# Reading a minibinder interface on ribosomal protein uL23

The target is bacterial large ribosomal subunit protein uL23: MALKKSKNYLIKPILSEKAVGQQASNCYVFEVDKNSNKIEIGKAFKERYGIRSRKINIINIKGKKTRWGRFVGQTKNWKKAVVYLRKGDKIELAKF

Our starting binder has 63 residues: PSEFEFEIVVEEYFNENVADYIKKYGKISEKDRKEMRSFIRKQVLEGIENGDITFDDDDDDDD

Co-folded model of the target and the binder:
Amino acid sequence: MALKKSKNYLIKPILSEKAVGQQASNCYVFEVDKNSNKIEIGKAFKERYGIRSRKINIINIKGKKTRWGRFVGQTKNWKKAVVYLRKGDKIELAKF
Amino acid sequence: PSEFEFEIVVEEYFNENVADYIKKYGKISEKDRKEMRSFIRKQVLEGIENGDITFDDDDDDDD
Repeated sequence: MALKKSKNYLIKPILSEKAVGQQASNCYVFEVDKNSNKIEIGKAFKERYGIRSRKINIINIKGKKTRWGRFVGQTKNWKKAVVYLRKGDKIELAKF
Repeated sequence: PSEFEFEIVVEEYFNENVADYIKKYGKISEKDRKEMRSFIRKQVLEGIENGDITFDDDDDDDD
């Protein structure tokens, strides 16, 4: 029997202006595997950082083509996780 | 969805589309950047309404 290791469910931290601004409120945003769920993401987060999250909210994005004038854009399928930590906890994103 | 979650979606959509625009056309004017941001906000709102963008908030808080 093979023990299941956590996959690369946490793909990368989101370091946009809004996401970075929320870190002061113990809130961190990650791009995650689109096939993952809250439970899997929580386990991967704890395994990566050694801290149990307080809660995890999921944002699901279904990609589609968009049209703005002559420009045709394409949005990708994305899944992102907003990870809330408990008071006093913090993580160092440089170790990602 | 919270305001933070909404703004995260808008910001990510906007950044991706601006990058694609610049890749295709080489640059984007300040006027076009502002217009694209407004357009993207409308697209995100439509996506939320039609189910293309969903939020899974508040389930199973740790108590």

The site stretches from a patch around target Lys18 and Ala19, along the strand carrying Ile59 and Ile61, to Trp68 and Phe71. Two binder helices cover this surface, and a short strand, followed by an acidic tail, pairs with the target's strand. Nothing here is measured: every structure and outcome is a computational prediction.

## Round 1

We begin with Asp58 to Gly in the binder's tail, which is predicted to be tolerated. The backbone hydrogen bond to target Asn57 survives, and another forms with target Ile56. With no net benefit, the starting design remains the running best.

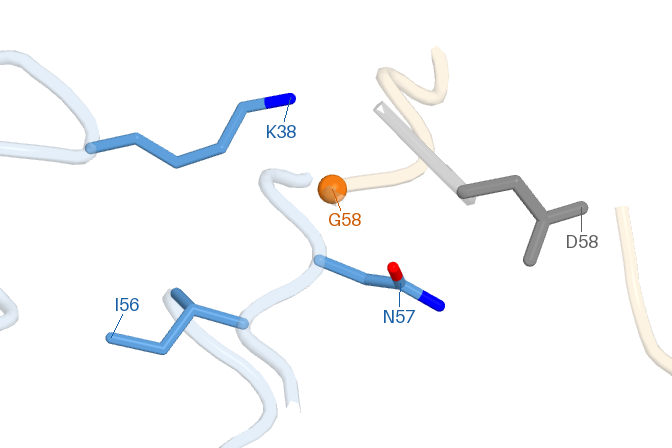
Asp58 to Gly near target Lys38, Ile56 and Asn57, with the old binder overlaid on the new pose (old side chain gray, new orange, target blue). Only one of the repeated predictions is pictured each time, with dashes for its possible hydrogen bonds; only those that persist from model to model count as bonds in the text.

## Round 2

With Asp32 to Glu in the second helix, predicted binding is unchanged. Either acid rests against target Trp68, so the extra length seems to add nothing. We keep Asp.

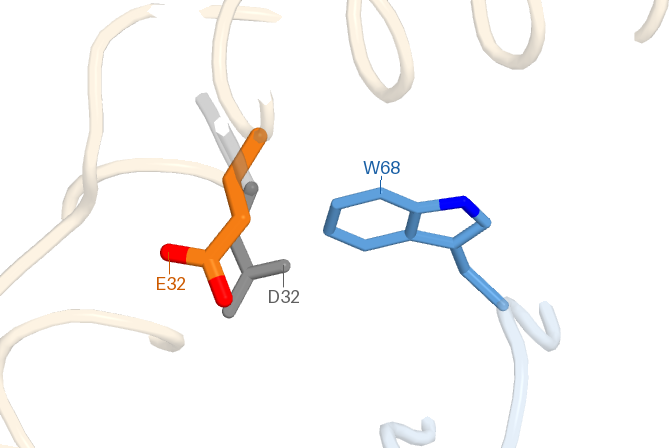
Asp32 to Glu beside target Trp68.

## Round 3

Asp52 to Glu, just before the binder's strand, scores level with the running best and is set aside. Both acids pair through the backbone with target Lys62 and form a salt bridge with target Lys64.

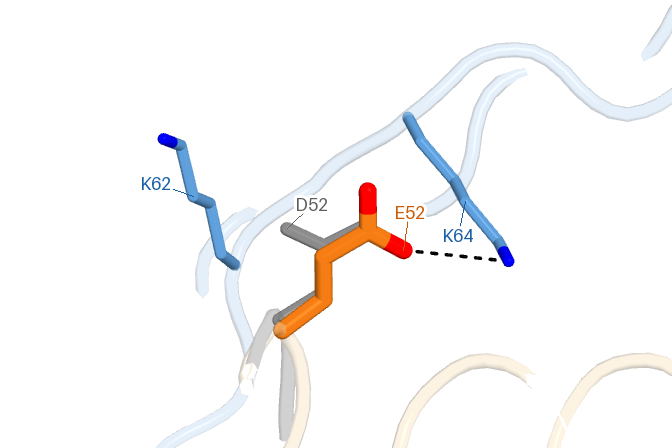
Asp52 to Glu with target Lys62 and Lys64.

## Round 4

In the first helix, Asn17 to Leu is predicted to be tolerated. Leu packs against target Thr66, Phe71, Gly73 and Thr75, which Asn only grazes. The closer fit brings no advantage, and Asn stays.

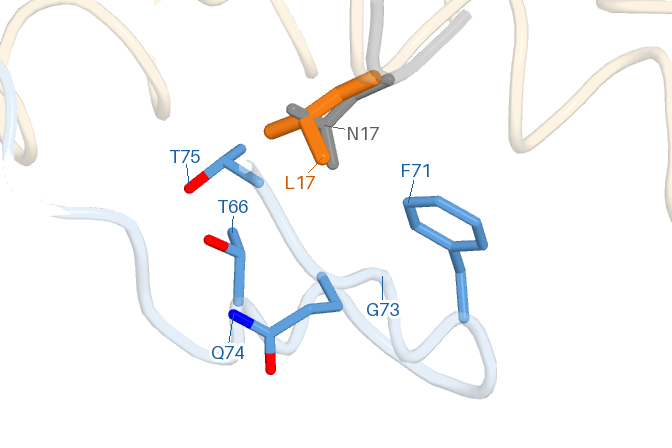
Asn17 to Leu among target Thr66, Phe71, Gly73, Gln74 and Thr75.

## Round 5

Glu12 to Gln, in the same helix, scores above the running best and replaces it. Glu lies against target Lys80 without a salt bridge. Gln hydrogen-bonds to that lysine and also packs against target Trp78. A neutral amide probably suits this partly aromatic spot because it is cheaper to bury than a charge.

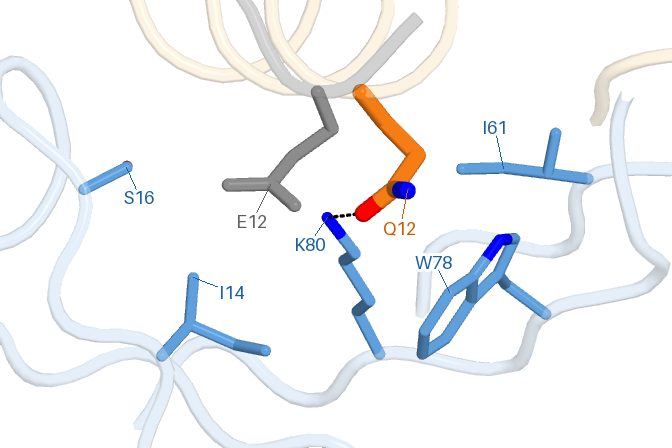
Glu12 to Gln near target Ile61, Trp78 and Lys80.

## Round 6

Gln43 to Met, in the second helix, is superior by the score and is carried forward. Met gives up a hydrogen bond to target Lys64 but packs against both Lys64 and Thr66. Its flexible, nonpolar chain plausibly suits their carbon-rich portions. Binder Gln12 now also reaches target Ile61.

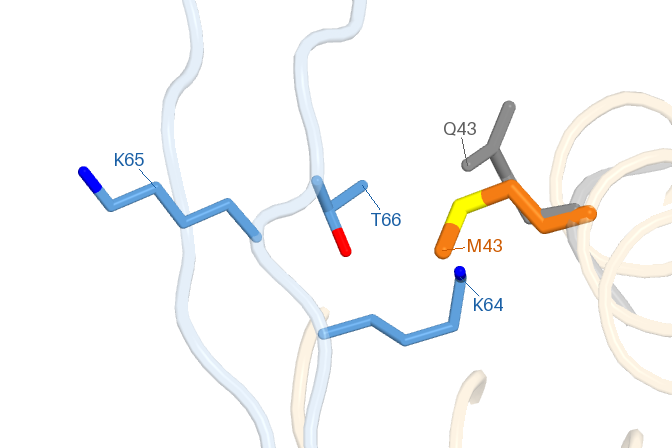
Gln43 to Met beside target Lys64 and Thr66.

## Round 7

Asp52 to Glu returns on this background and leaves predicted binding unchanged. Asp now forms salt bridges with target Lys62 and Lys64, while Glu keeps only the latter, apparently at little cost. Asp remains.

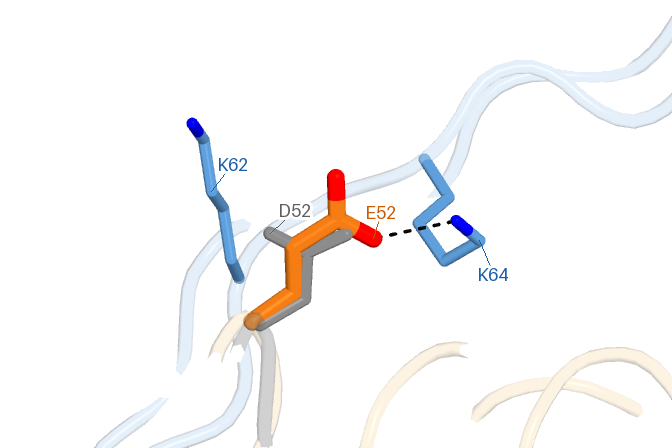
Asp52 to Glu alongside target Lys62 and Lys64.

## Round 8

Asp20 to Met, in the first helix, scores about the same as the running best. Met extends the contact from target Phe71 to Gly73 and Gln74, but that wider reach does not earn it a place.

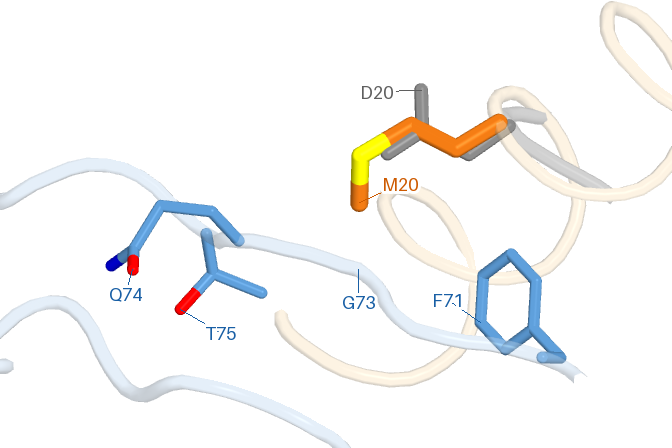
Asp20 to Met near target Phe71, Gly73 and Gln74.

## Round 9

Now we combine Asp20 to Met, Ile53 to Val, Asp56 to Glu and Asp58 to Gly. Predicted binding is improved, and all four enter the running best.

Met20 spreads out as before, while Val53, like Ile, hardly meets the target. Positions 56 and 58 lose their salt bridges to target Lys38. In exchange, Glu56 hydrogen-bonds to target Asn60, and backbone bonds join Gly58 to target Ile56 and binder Asp61 to target Arg54. Longer strand pairing may explain the gain, but we cannot credit one mutation: Met20 and Gly58 were each neutral alone.

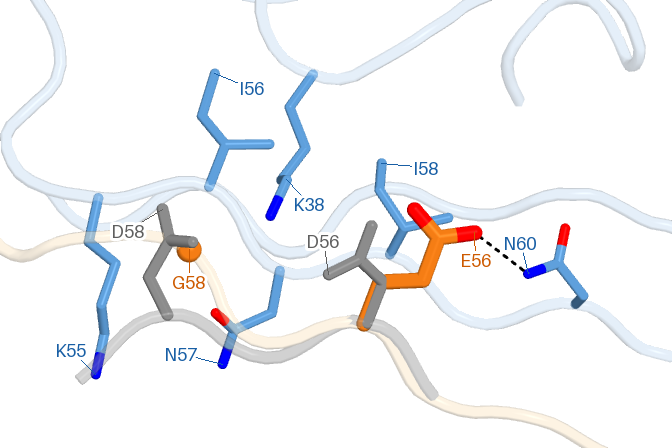
Asp56 to Glu and Asp58 to Gly near target Lys38, Ile56, Ile58 and Asn60.

## Round 10

Together, Gln12 to Val, Tyr13 to Trp, Asp32 to Phe and Thr54 to Ile score far below the running best and are discarded. Val12 loses target Ile61 and Lys80, Trp13 loses the hydrogen bond to target Lys62's backbone, and Phe32 leaves target Trp68. Ile54 retains backbone pairing with target Asn60, but has no hydroxyl to bond with it. The lost hydrogen bonds may matter, though their effects cannot be separated.

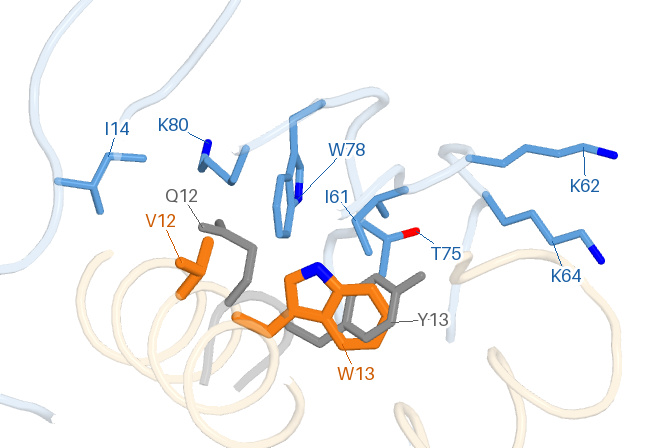
Tyr13 to Trp and Gln12 to Val near target Ile61, Lys62, Trp78 and Lys80.

## Round 11

Met20 to Glu is predicted to be tolerated. Glu still touches target Phe71 and Gly73, and hydrogen-bonds to the backbone of Gln74. This position seems to accept charged and nonpolar chains alike; we keep Met.

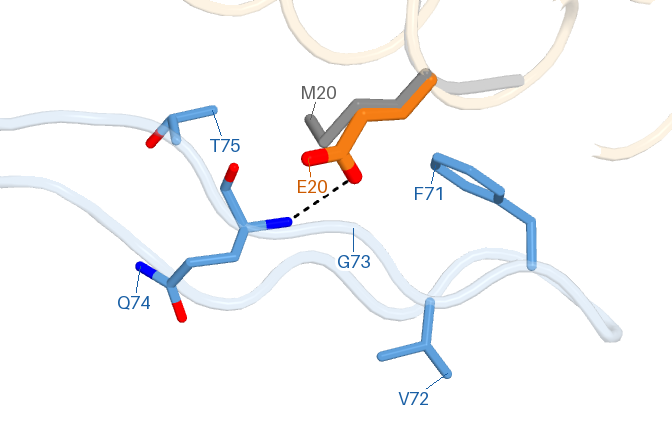
Met20 to Glu near target Phe71, Gly73 and Gln74.

## Round 12

We revisit Asn17 to Leu, and predicted binding is unchanged. Asn by now hydrogen-bonds to target Thr66. Leu trades that bond for packing against target Gly73 and Thr75, seemingly an even exchange, so Asn stays.

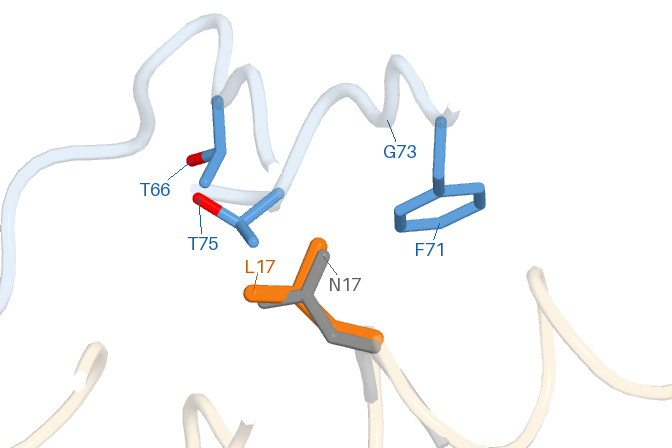
Asn17 to Leu with target Thr66, Phe71, Gly73 and Thr75.

## Round 13

Glu35 to Ser, in the second helix, is neither superior nor inferior by the score. Ser preserves contact with target Trp68 and adds a hydrogen bond to it, perhaps too exposed to help. Glu is retained.

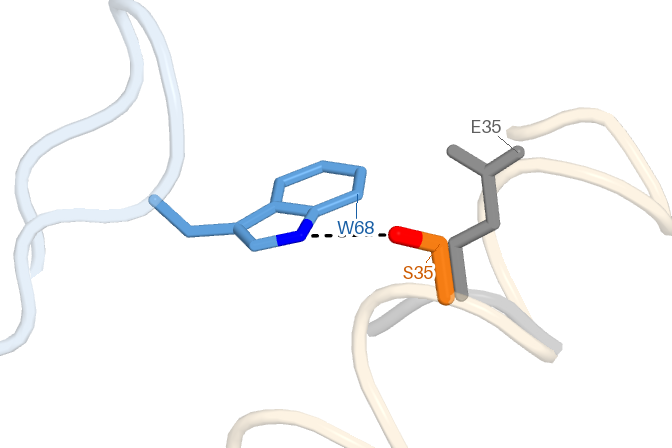
Glu35 to Ser beside target Trp68.

## Round 14

Asn17 to Arg, Tyr25 to His, Asn50 to Phe and Asp52 to Met are jointly predicted to be highly damaging, and none is kept. Arg17 gains a hydrogen bond to target Phe71's backbone, but His25 withdraws from target Arg70 and Phe71, and Phe50 finds no lasting partner. Met52 forfeits the salt bridges to target Lys62 and Lys64. Adding positive charge and removing an acid may suit this basic surface poorly, although no single cause is isolated.

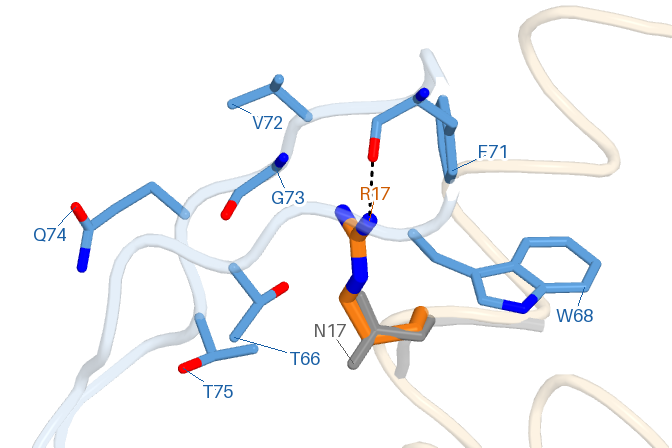
Asn17 to Arg near target Thr66, Phe71, Gly73 and Thr75.

## Round 15

Tyr25 to Thr, in the first helix, scores on a par with the running best, which stands. The ring's contacts with target Arg70 and Phe71 disappear without replacement. They appear dispensable, so their loss alone is unlikely to explain the previous round.

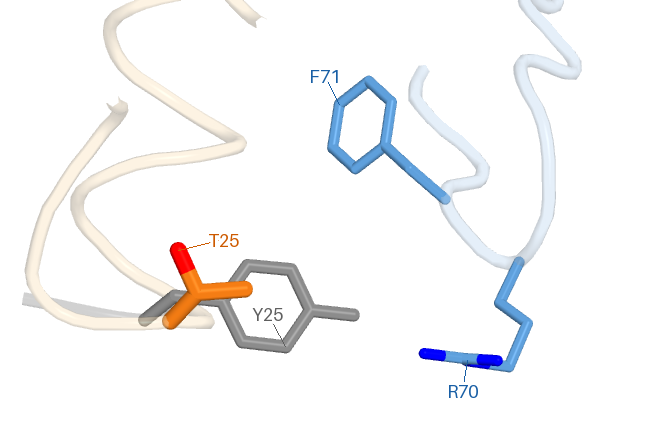
Tyr25 to Thr near target Arg70 and Phe71.

## Round 16

With Asp32 to Asn, Glu35 to Ser, Val53 to Thr and Asp57 to Tyr, predicted binding is reduced, and we drop the set. Asn32 and Ser35 still touch target Trp68, Thr53 remains marginal, and Tyr57 adds packing against target Asn57. Binder Tyr25 loses target Phe71, but the contacts offer little explanation. Removing three acids could weaken attraction to the basic target.

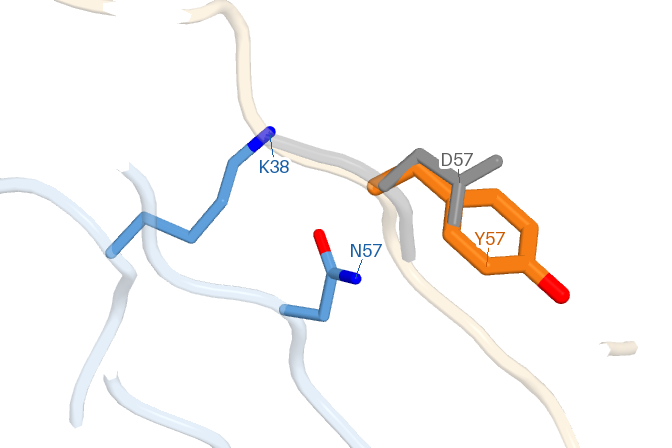
Asp57 to Tyr near target Lys38 and Asn57.

## Round 17

The combination of Tyr13 to Ala, Met20 to Leu, Glu56 to Trp and Asp61 to Tyr is far inferior by the score and is rejected. Ala13 abandons target Ile61, Lys62 and Lys64, while Leu20 touches only target Phe71. Trp56 loses the hydrogen bond to target Asn60, and Tyr61 loses the salt bridge to target Arg52 and backbone pairing with Arg54. Several of these losses could contribute.

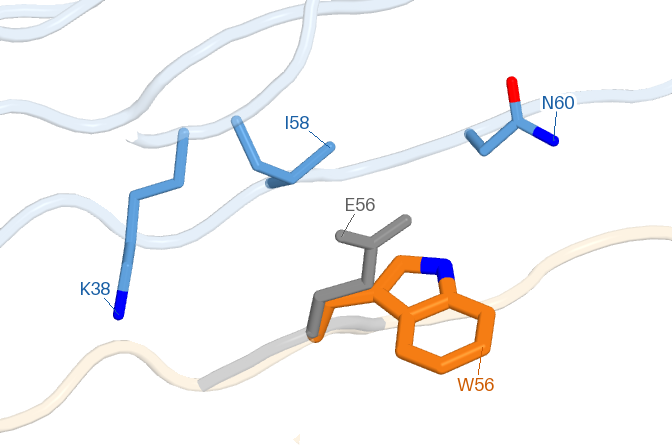
Glu56 to Trp near target Lys38, Ile58 and Asn60.

## What this target asks of a binder

The overall best design comes from round 9 and scores far above the start: PSEFEFEIVVEQYFNENVAMYIKKYGKISEKDRKEMRSFIRKMVLEGIENGDVTFEDGDDDDD

It carries Gln12, Met20, Met43, Val53, Glu56 and Gly58, and its interface is predicted with confidence.

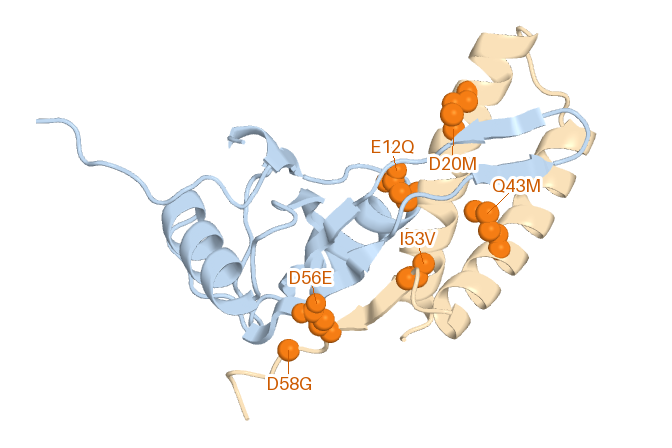
The final complex, with the target pale blue, the binder pale orange and side chains that differ from the start as orange spheres.

The models retain a nonpolar framework, largely untested here. Binder Phe4 and Ile8 sit by target Ala19, Val9 and Phe55 cover target Ile61 and Ile59, and Tyr21, Met36 and Phe39 gather around target Trp68 and Phe71.

The predictions most clearly favor a neutral amide at binder position 12, against target Trp78 and Lys80, and a flexible nonpolar chain at 43, against target Lys64 and Thr66. Less directly, they favor Tyr13 for packing and hydrogen bonding, extended backbone pairing, polar side chains at 54 and 56 for target Asn60, and acids at 52 and 61 facing target lysines and arginines.

Binder positions 17, 20, 25, 32 and 35 tolerate the single mutations tried, and extra contact there brings no predicted gain by itself. The predictions discourage combinations that strip away acids or replace hydrogen-bonding side chains with nonpolar ones, though those costs appear only when several mutations come together.